Designing a minibinder for a CheW-like domain

The starting design is a helical minibinder of 94 residues that lays its first and third helices against a CheW-like domain-containing protein from Dissulfurispira thermophila.

Target sequence: MFDNELQYLSILVFTVSGVKMGIDTEQIIEMLDMQTAQESSANIKKLDEIIPFGERAVSFIRPKAIRLKASEMPLIIIEDPEDILDVNIADIKPMPFIIKMLGSRAVWGAVLTDIGIILLVDFYRLKKTA

Starting binder sequence: REERREERKEILEELEEFVEDLLDYAAPILKRRGKDPDFVDKWVDRFRRRFKRILDDEDDVEEMDDEEFMEKLDKIFVKVFELIAEAAEIIRRR

In silico complex, binder last:
Amino acid sequence: MFDNELQYLSILVFTVSGVKMGIDTEQIIEMLDMQTAQESSANIKKLDEIIPFGERAVSFIRPKAIRLKASEMPLIIIEDPEDILDVNIADIKPMPFIIKMLGSRAVWGAVLTDIGIILLVDFYRLKKTA
Amino acid sequence: REERREERKEILEELEEFVEDLLDYAAPILKRRGKDPDFVDKWVDRFRRRFKRILDDEDDVEEMDDEEFMEKLDKIFVKVFELIAEAAEIIRRR
């Protein structure tokens, strides 16, 4: 079978506070070093300003900024990505979709891989919060 | 109010199932990486107990206002982060 478009998701993988996370690469326009990001936008937010890590310590050792395709989104600071993976959609355990408040938390599921569990994040869900 | 009560209970039950599924998948990964099966099973059991305390440790969920319920969900998400981070740390250890 050579048609994988309906079965696979391409994700950008990075690790923050020990948690591997993934973002759909289709949402990303570009990735910027911090100097360029600061020169190009006044609206920059760190990942932990968007996703609550509670009491977990958060630091960025090699920060990068990502620009998302959706308009009016901030540049988002993440940790330097470690990989781009194609994951089978069948391996994704989705978050319960009936929970509108969970959607506003940007996390929509987890994918189970041989390197561990990767938490799937969709920053567009934040725009739907009233 | 009865509809909101039922929805909140359903949300927590689905989140519990989600976490249980992650634990059930994490254990084989750790064992395949050569970790002691008894250690992995004990880690799963200890994590499950910590998670259940968060789920069950509350006043009446149904009487929470929306902000209080969102804070409970945030605590649950932090536990999901702990699960993923602890599994990754165990994988990194020899």
């Amino acid at each position: 079978m050579f048609d994988n478009e309906l079965q696979y998701l391409s994700i950008l993988v990075f690790t923050v506070s020990g948690v591997k996370m993934g973002i759909d690469t289709e949402q990303i326009i570009e990735m910027l070093d911090m100097q360029t990001a600061q020169e190009s936008s006044a609206n920059i937010k760190k990942l932990d300003e968007i996703i609550p890590f509670g009491e977990r310590a958060v630091s960025f050792i090699r920060p990068k900024a990502i620009r998302l395709k959706a308009s009016e989104m901030p540049l988002i600071i993440i940790e330097d990505p470690e990989d781009i993976l194609d994951v089978n959609i069948a391996d994704i355990k989705p978050m319960p979709f009936i929970i509108k408040m969970l959607g506003s938390r940007a996390v929509w599921g987890a994918v189970l891989t041989d390197i561990g569990i990767i938490l799937l994040v969709d920053f567009y869900r934040l725009k739907k919060t009233a | 109010r009865e509809e909101r009560r039922e929805e909140r209970k359903e949300i927590l039950e689905e989140l519990e199932e989600f976490v249980e599924d992650l634990l059930d998948y994490a254990a084989p990964i750790l064992k395949r990486r050569g970790k002691d099966p008894d250690f992995v099973d004990k880690w799963v059991d200890r994590f499950r107990r910590r998670f259940k305390r968060i789920l069950d440790d509350e006043d009446d969920v149904e009487e929470m206002d929306d902000e209080e319920f969102m804070e409970k969900l945030d605590k649950i998400f932090v536990k999901v982060f702990e699960l993923i981070a602890e599994a990754a740390e165990i994988i990194r250890r020899r």

On helix 1, binder Phe18 rests against target Lys93, Pro94 and Met95. On helix 3, binder Phe77, Val78, Phe81 and Ile84 cover a largely hydrophobic surface that includes target Val19, Phe53 and Leu119. All structures here are modeled, and every binding outcome is a prediction scored from them, not a measurement. Each round alters the working design, the best one so far.

1. What happens with A26I+F69I, on helices 1 and 3? Result: Predicted binding is far weaker, and the starting design stays. Binder Ala26 only grazes target Ile117, and binder Phe69 has no lasting target contact. The variant cannot be placed reliably on the target, and these sparse contacts do not explain why.

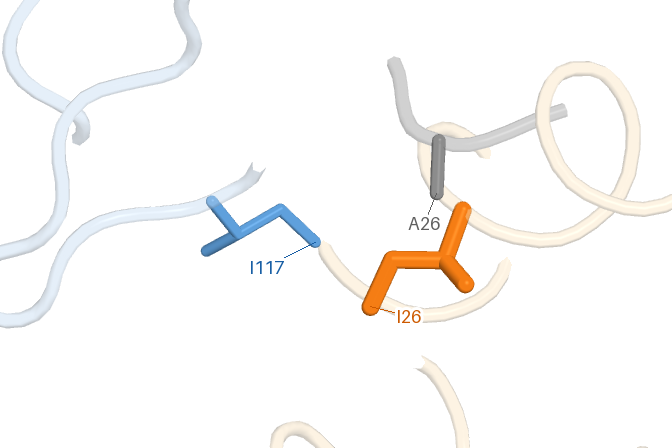
A26I beside target Ile117, with the old side chain in gray, the new one in orange and the target in blue. Throughout, dashed lines are the polar contacts of just the one model drawn; the text counts only contacts that most of the models share.

2. How does L22M+R33G+F69G+L73V fare? Result: The set is computed to be highly unfavorable and is dropped. Beforehand, binder Arg33 hydrogen-bonds to the backbone of target Asp114, and binder Leu73 lies against target Leu102. Afterward, no dependable binding arrangement emerges. Two new glycines may destabilize the helices, though no substitution can be singled out.

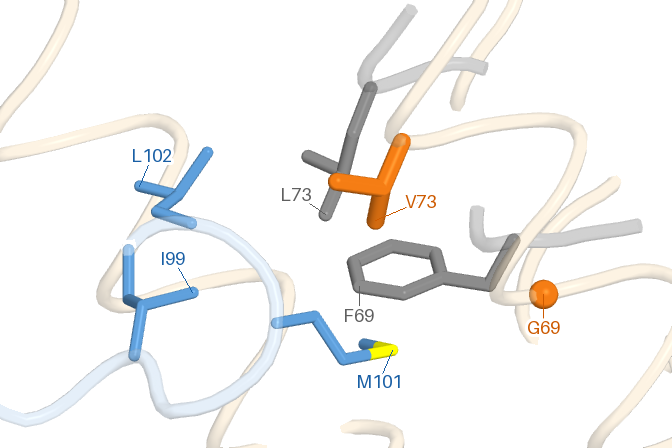
L73V+F69G, overlaid on the earlier design's pose, with target Ile99, Met101 and Leu102.

3. What does D74N+F81G do on helix 3? Result: It is predicted to weaken binding greatly and is discarded. Binder Asp74 merely brushes target Pro52, but binder Phe81 nestles among target Val19, Ile51, Phe53, Arg56 and Leu119. Glycine has no side chain to fill that space, a plausible reason the variant's placement becomes uncertain.

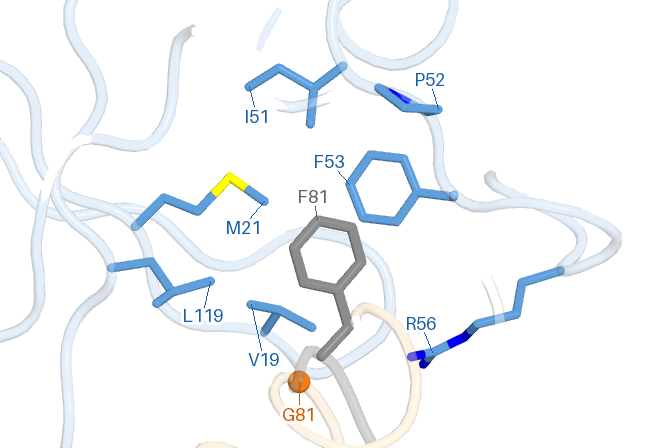
F81G with target Val19, Met21, Ile51, Pro52, Phe53, Arg56 and Leu119.

4. Where does E7D+L22R+R32Q+A85F lead? Result: The variant is far inferior by the score, so the working design stands. Binder Leu22 sits at the edge of target Ala110, Leu112 and Ile117, nonpolar surroundings for an arginine. Glutamine cannot keep binder Arg32's salt bridge to target Asp114, and a ring replacing binder Ala85 might crowd target Gly18. With no reliable new complex, these remain possibilities.

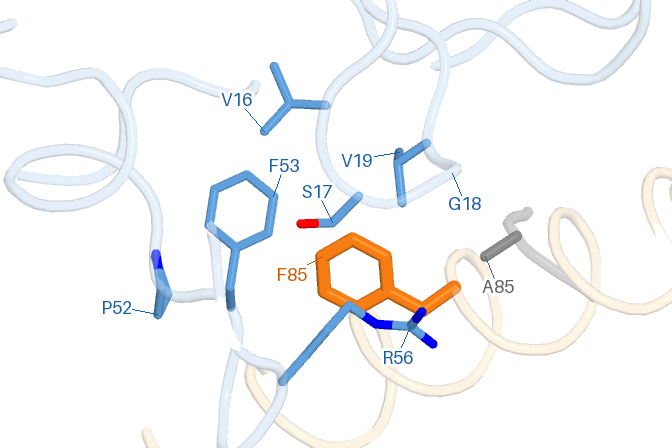
A85F near target Val16, Ser17, Gly18 and Val19.

5. What follows from D21E+L22M, neighbors on helix 1? Result: Predicted binding is weaker, and neither substitution is kept. Binder Met22 meets target Ile117 more fully than leucine does, but binder Glu21 lacks aspartate's salt bridge to target Lys93. That loss may outweigh the added contact, or methionine itself may fit poorly.

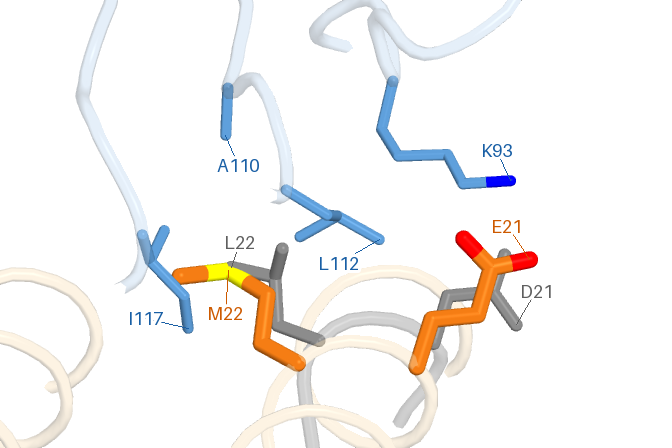
D21E+L22M with target Lys93, Ala110, Leu112 and Ile117.

6. How does F18L+D74E compare? Result: It is computed to be strongly unfavorable and is set aside. The ring of binder Phe18 spans target Lys93 through Met95, whereas binder Asp74 has little contact. The variant finds no convincing position, perhaps because leucine cannot replace a broad aromatic face.

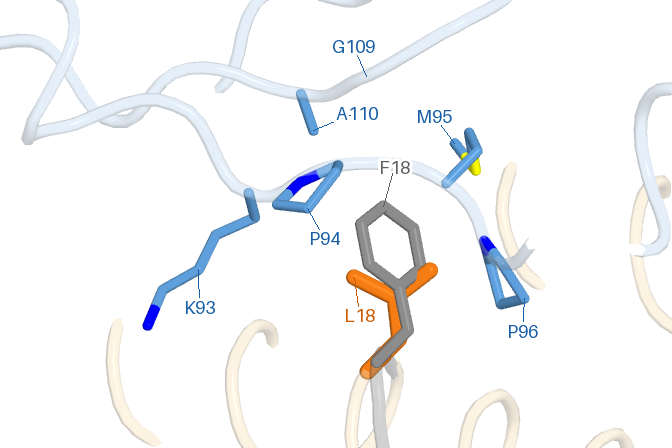
F18L with target Lys93 through Pro96, Gly109 and Ala110.

7. What is the effect of I11T+K72Y? Result: Predicted binding is about the same, and the working design is retained. Binder Ile11 leans on target Ile99, while the smaller threonine only skims target Ile98 and Ile99. Binder position 72 makes no steady contact as either residue. The contact at position 11 thus seems to contribute little here.

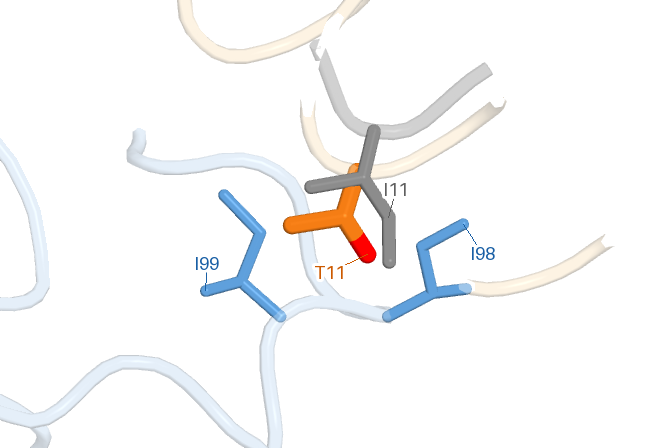
I11T beside target Ile98 and Ile99.

8. What comes of Y25H+M70D, on helices 1 and 3? Result: The pair is predicted to strengthen binding and enters the working design. Binder His25 keeps tyrosine's contact with target Leu112 and adds target Lys93. Binder position 70 trades contact with target Met101 for a backbone hydrogen bond to target Arg105, whose positive charge may suit a nearby aspartate. Binder Ile11 also gains target Leu102. Either substitution could account for the improvement.

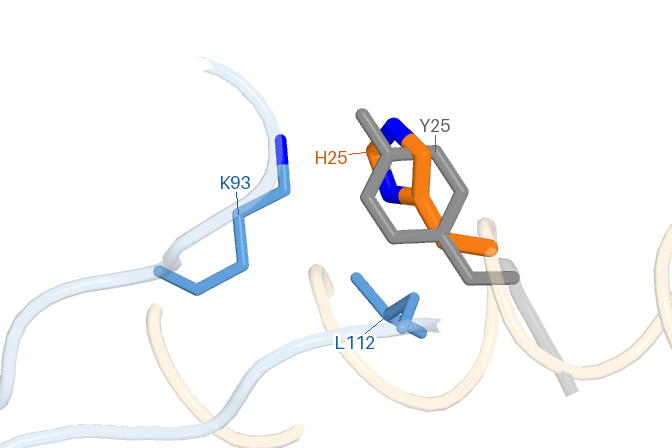
Y25H with target Lys93 and Leu112.

9. How does the design respond to I11L+F18E+L22F+E82L? Result: Predicted binding is much weaker, and the set is rejected. Binder Phe18 lies along target Lys93 through Pro96, and the variant has no trustworthy placement. Burying a charged glutamate against proline and methionine is probably costly, although the other substitutions may contribute.

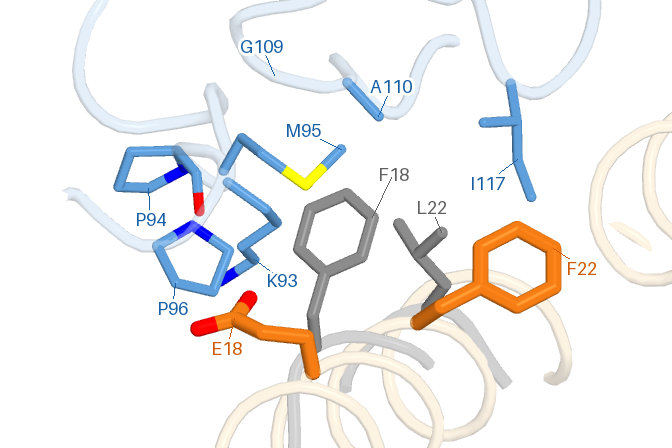
F18E+L22F, overlaid on the earlier design's pose, with target Lys93 through Pro96, Gly109, Ala110 and Ile117.

10. What about E7W+E10W+V78H+F81I? Result: It is inferior by the score and goes no further. Neither tryptophan holds a target contact, so binder Glu10's contact with target Ile98 disappears. Binder His78 exchanges valine's contacts with target Phe53 and Arg56 for a hydrogen bond to the backbone of target Gly54. Binder Ile81 reaches its hydrophobic patch only lightly. Looser packing overall may explain the decline.

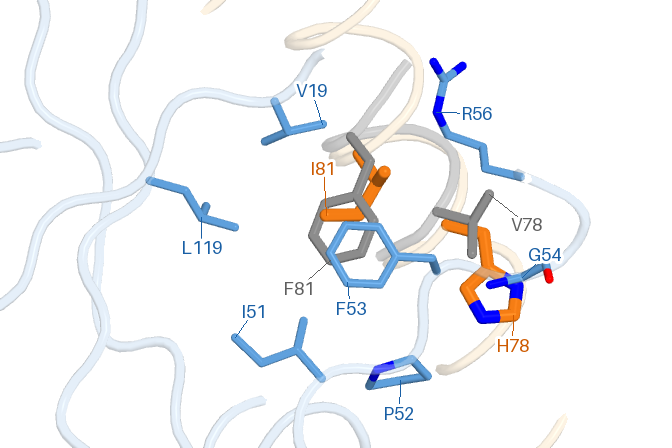
V78H+F81I with target Val19, Ile51 through Gly54, Arg56 and Leu119.

11. What does F77H+V78A do on helix 3? Result: It is predicted to weaken binding sharply and is not adopted. Binder Phe77 rests on target Met95, whereas histidine only brushes target Pro52. Binder Ala78 loses valine's hold on target Phe53 and Arg56. This stretch appears to need hydrophobic bulk.

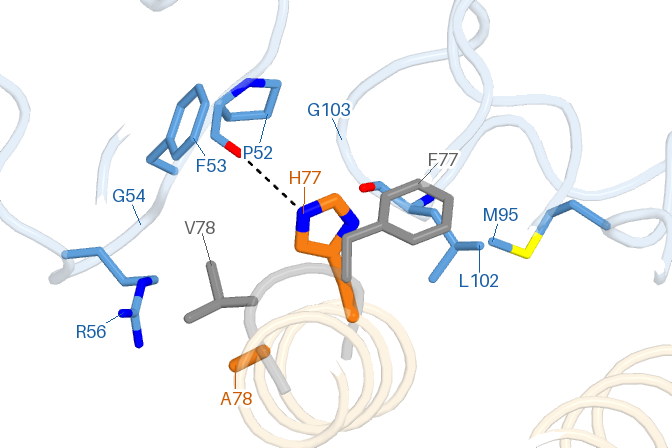
F77H+V78A near target Pro52, Phe53, Arg56 and Met95.

12. How does L22M+I91L turn out? Result: The pair is far inferior by the score and is dropped. Binder Met22 again meets target Ile117, and binder position 91 stays marginal near target Ile115. Elsewhere, binder Val78 shifts from target Arg56 to Gly54, and binder Glu10 and Ala85 lose target Ile98 and Gly18, respectively. The local contacts do not explain so large a decline.

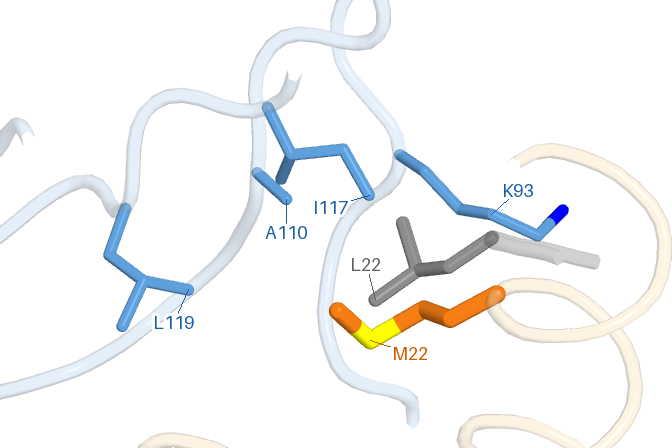
L22M with target Lys93, Ala110, Ile117 and Leu119.

13. What happens when A26L+V78L enlarges a side chain on each contacting helix? Result: Predicted binding is essentially unchanged, so the working design stays. Binder Leu26 settles against target Ile117, and binder Ile29 gains target Ile115. Binder Leu78 keeps target Phe53 but swaps Arg56 for Gly54, while binder Ala85 loses target Gly18. Gains and losses may cancel.

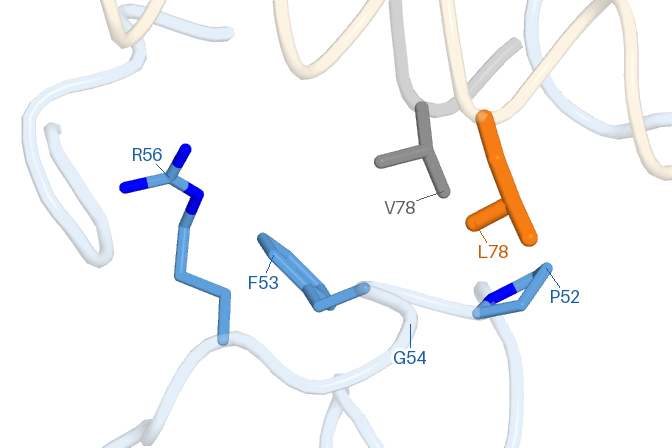
V78L with target Pro52, Phe53, Gly54 and Arg56.

14. Where does L22R+I91V leave the design? Result: It is computed to be very unfavorable and is discarded. Binder Leu22 and Ile91 both make only light contact, the latter with target Ile115 and Gly116. As in round 4, a variant carrying binder Arg22 cannot be placed with confidence, suggesting that charge is unwelcome beside target Leu112 and Ile117.

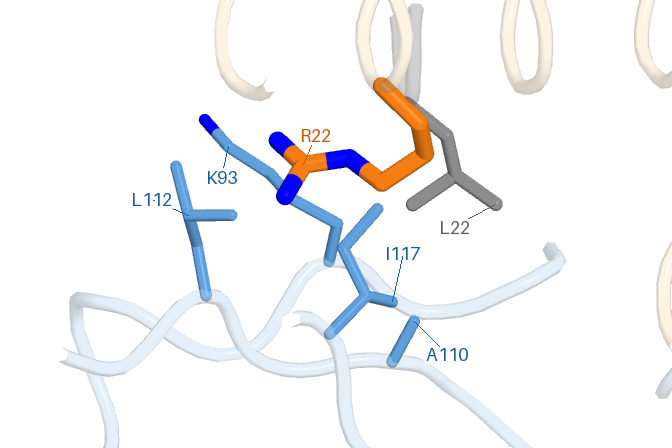
L22R with target Lys93, Ala110, Leu112 and Ile117.

15. How does D21E+L73V fare? Result: Predicted binding is stronger, and both substitutions join the working design. Binder Leu73 only skims target Arg105, while valine sits against both target Met101 and Arg105, possibly letting the helix seat more closely. Binder position 21 stays loosely near target Lys93, and binder Glu14 gains target Phe97 as contacts with target Ile98 and Leu102 fade. Both substitutions appear in unfavorable sets in rounds 2 and 5, so context seems to matter.

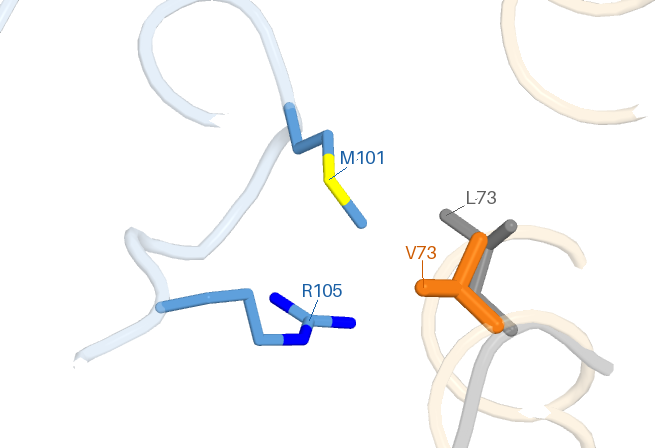
L73V with target Met101 and Arg105.

16. What follows from F18L+V78S? Result: The pair is predicted to weaken binding greatly and is left behind. Binder Phe18 contacts target Lys93, Met95, Gly109 and Ala110, of which leucine keeps only Met95. Binder Ser78 hardly reaches target Phe53, and binder Asp74 loses target Pro52 and its salt bridge to target Arg105. Shrinking a hydrophobic anchor on each helix probably loosens both.

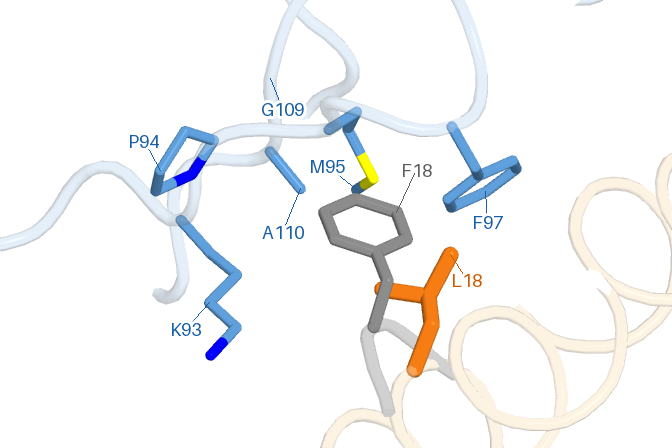
F18L with target Lys93, Pro94, Met95, Phe97, Gly109 and Ala110.

17. What is the effect of E21K+L22N on helix 1? Result: Predicted binding is far weaker, and the working design stands. Binder Glu21 lies near target Lys93, and binder Leu22 now rests on target Ile117. The new complex is too uncertain to read, but lysine could repel target Lys93, and polar asparagine is a poor match for isoleucine.

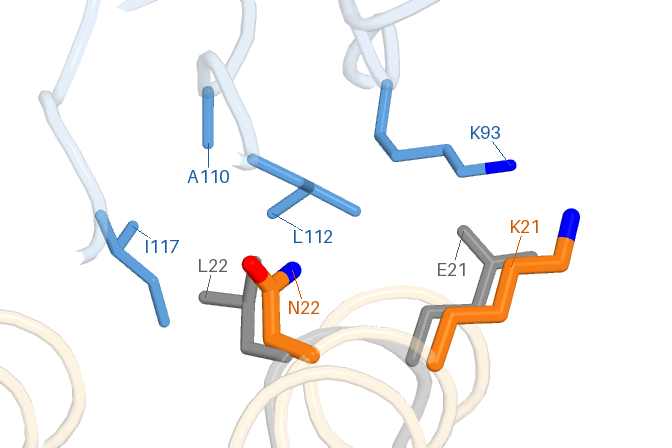
E21K+L22N, overlaid on the earlier design's pose, with target Lys93, Ala110, Leu112 and Ile117.

18. What comes of L15M+A26Y+F81I+I84L? Result: The set is computed to be favorable and is carried forward whole. Two lightly engaged positions gain real contact: binder Met15 with target Pro96 and Phe97, and binder Tyr26 with target Gly116 and Ile117. Binder Leu84 keeps isoleucine's partners, while binder Ile81 retains only target Val19 and Phe53. Binder Phe77 picks up target Ile51. Wider coverage by helix 1 may offset the smaller side chain at binder position 81, though no substitution is tested alone.

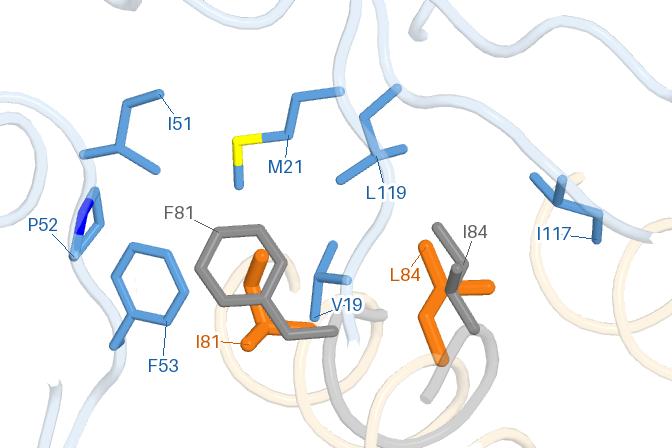
F81I+I84L near target Val19, Ile51, Phe53, Ile117 and Leu119.

19. How does D65S+D74E compare? Result: It is about level by the score and is not kept. Binder position 65, in a loop, has no stable target contact either way. Binder Glu74 touches target Pro52 in place of aspartate's salt bridge to target Arg105, and binder Asp70 also loses its bonds to that arginine. New contacts, including binder Phe77 with target Ser104, may compensate.

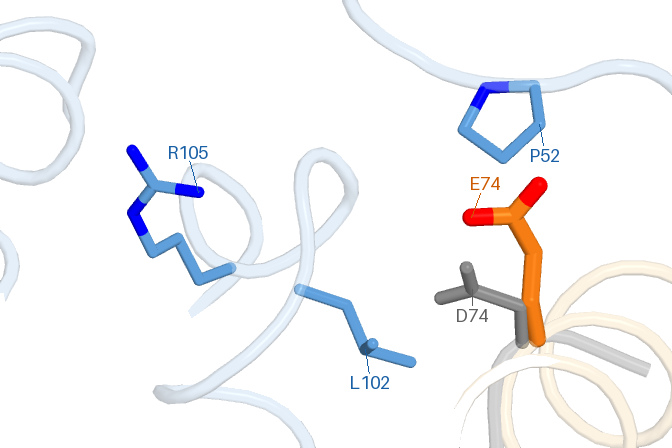
D74E with target Pro52, Leu102 and Arg105.

The best design comes from round 18 and carries L15M+D21E+Y25H+A26Y+M70D+L73V+F81I+I84L. Its predicted binding is far stronger than that of the starting design, and its interface is modeled with confidence.

Final binder sequence: REERREERKEILEEMEEFVEELLDHYAPILKRRGKDPDFVDKWVDRFRRRFKRILDDEDDVEEMDDEEFDEKVDKIFVKVIELLAEAAEIIRRR

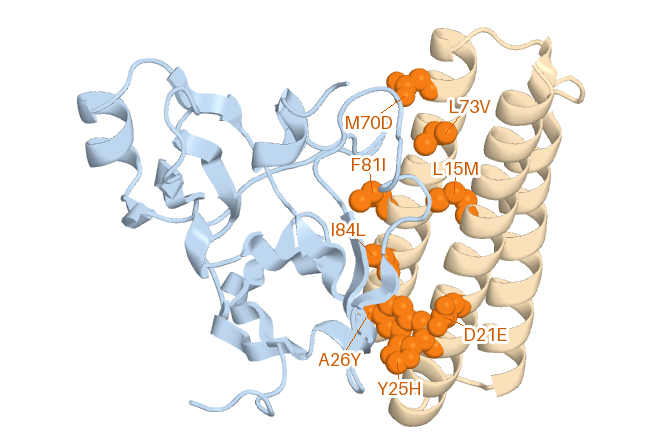
The final complex, with the target in pale blue, the binder in pale orange and side chains that differ from the start as orange spheres.

What does this target want from a binder? The predictions favor broad hydrophobic coverage from two helices. On helix 1, they favor aromatic Phe18 against target Lys93, Met95 and Pro96, and binder Leu22 beside target Ile117. Every variant replacing either is predicted to bind more weakly, though always with other substitutions present. Binder Met15 and Tyr26 extend that surface toward target Phe97 and Gly116. On helix 3, the favored binder residues are aromatic Phe77 and nonpolar side chains at 78 (valine or leucine), 81 (phenylalanine or, in some combinations, isoleucine) and 84 (isoleucine or leucine), covering target Val19, Ile51, Phe53 and Leu119.

Around this core, the best design places binder His25 by target Leu112 and compact binder Val73 by target Phe97. It also offers acids to the target's basic residues: binder Glu21 to Lys93, binder Asp70 and Asp74 to Arg105, and binder Glu89 to Arg56, although round 19 suggests the links to target Arg105 are replaceable. The predictions disfavor combinations that put glycine in the binder's helices, bring charged or polar residues to its positions 18 and 22, or strip hydrophobic bulk from its positions 77 and 78.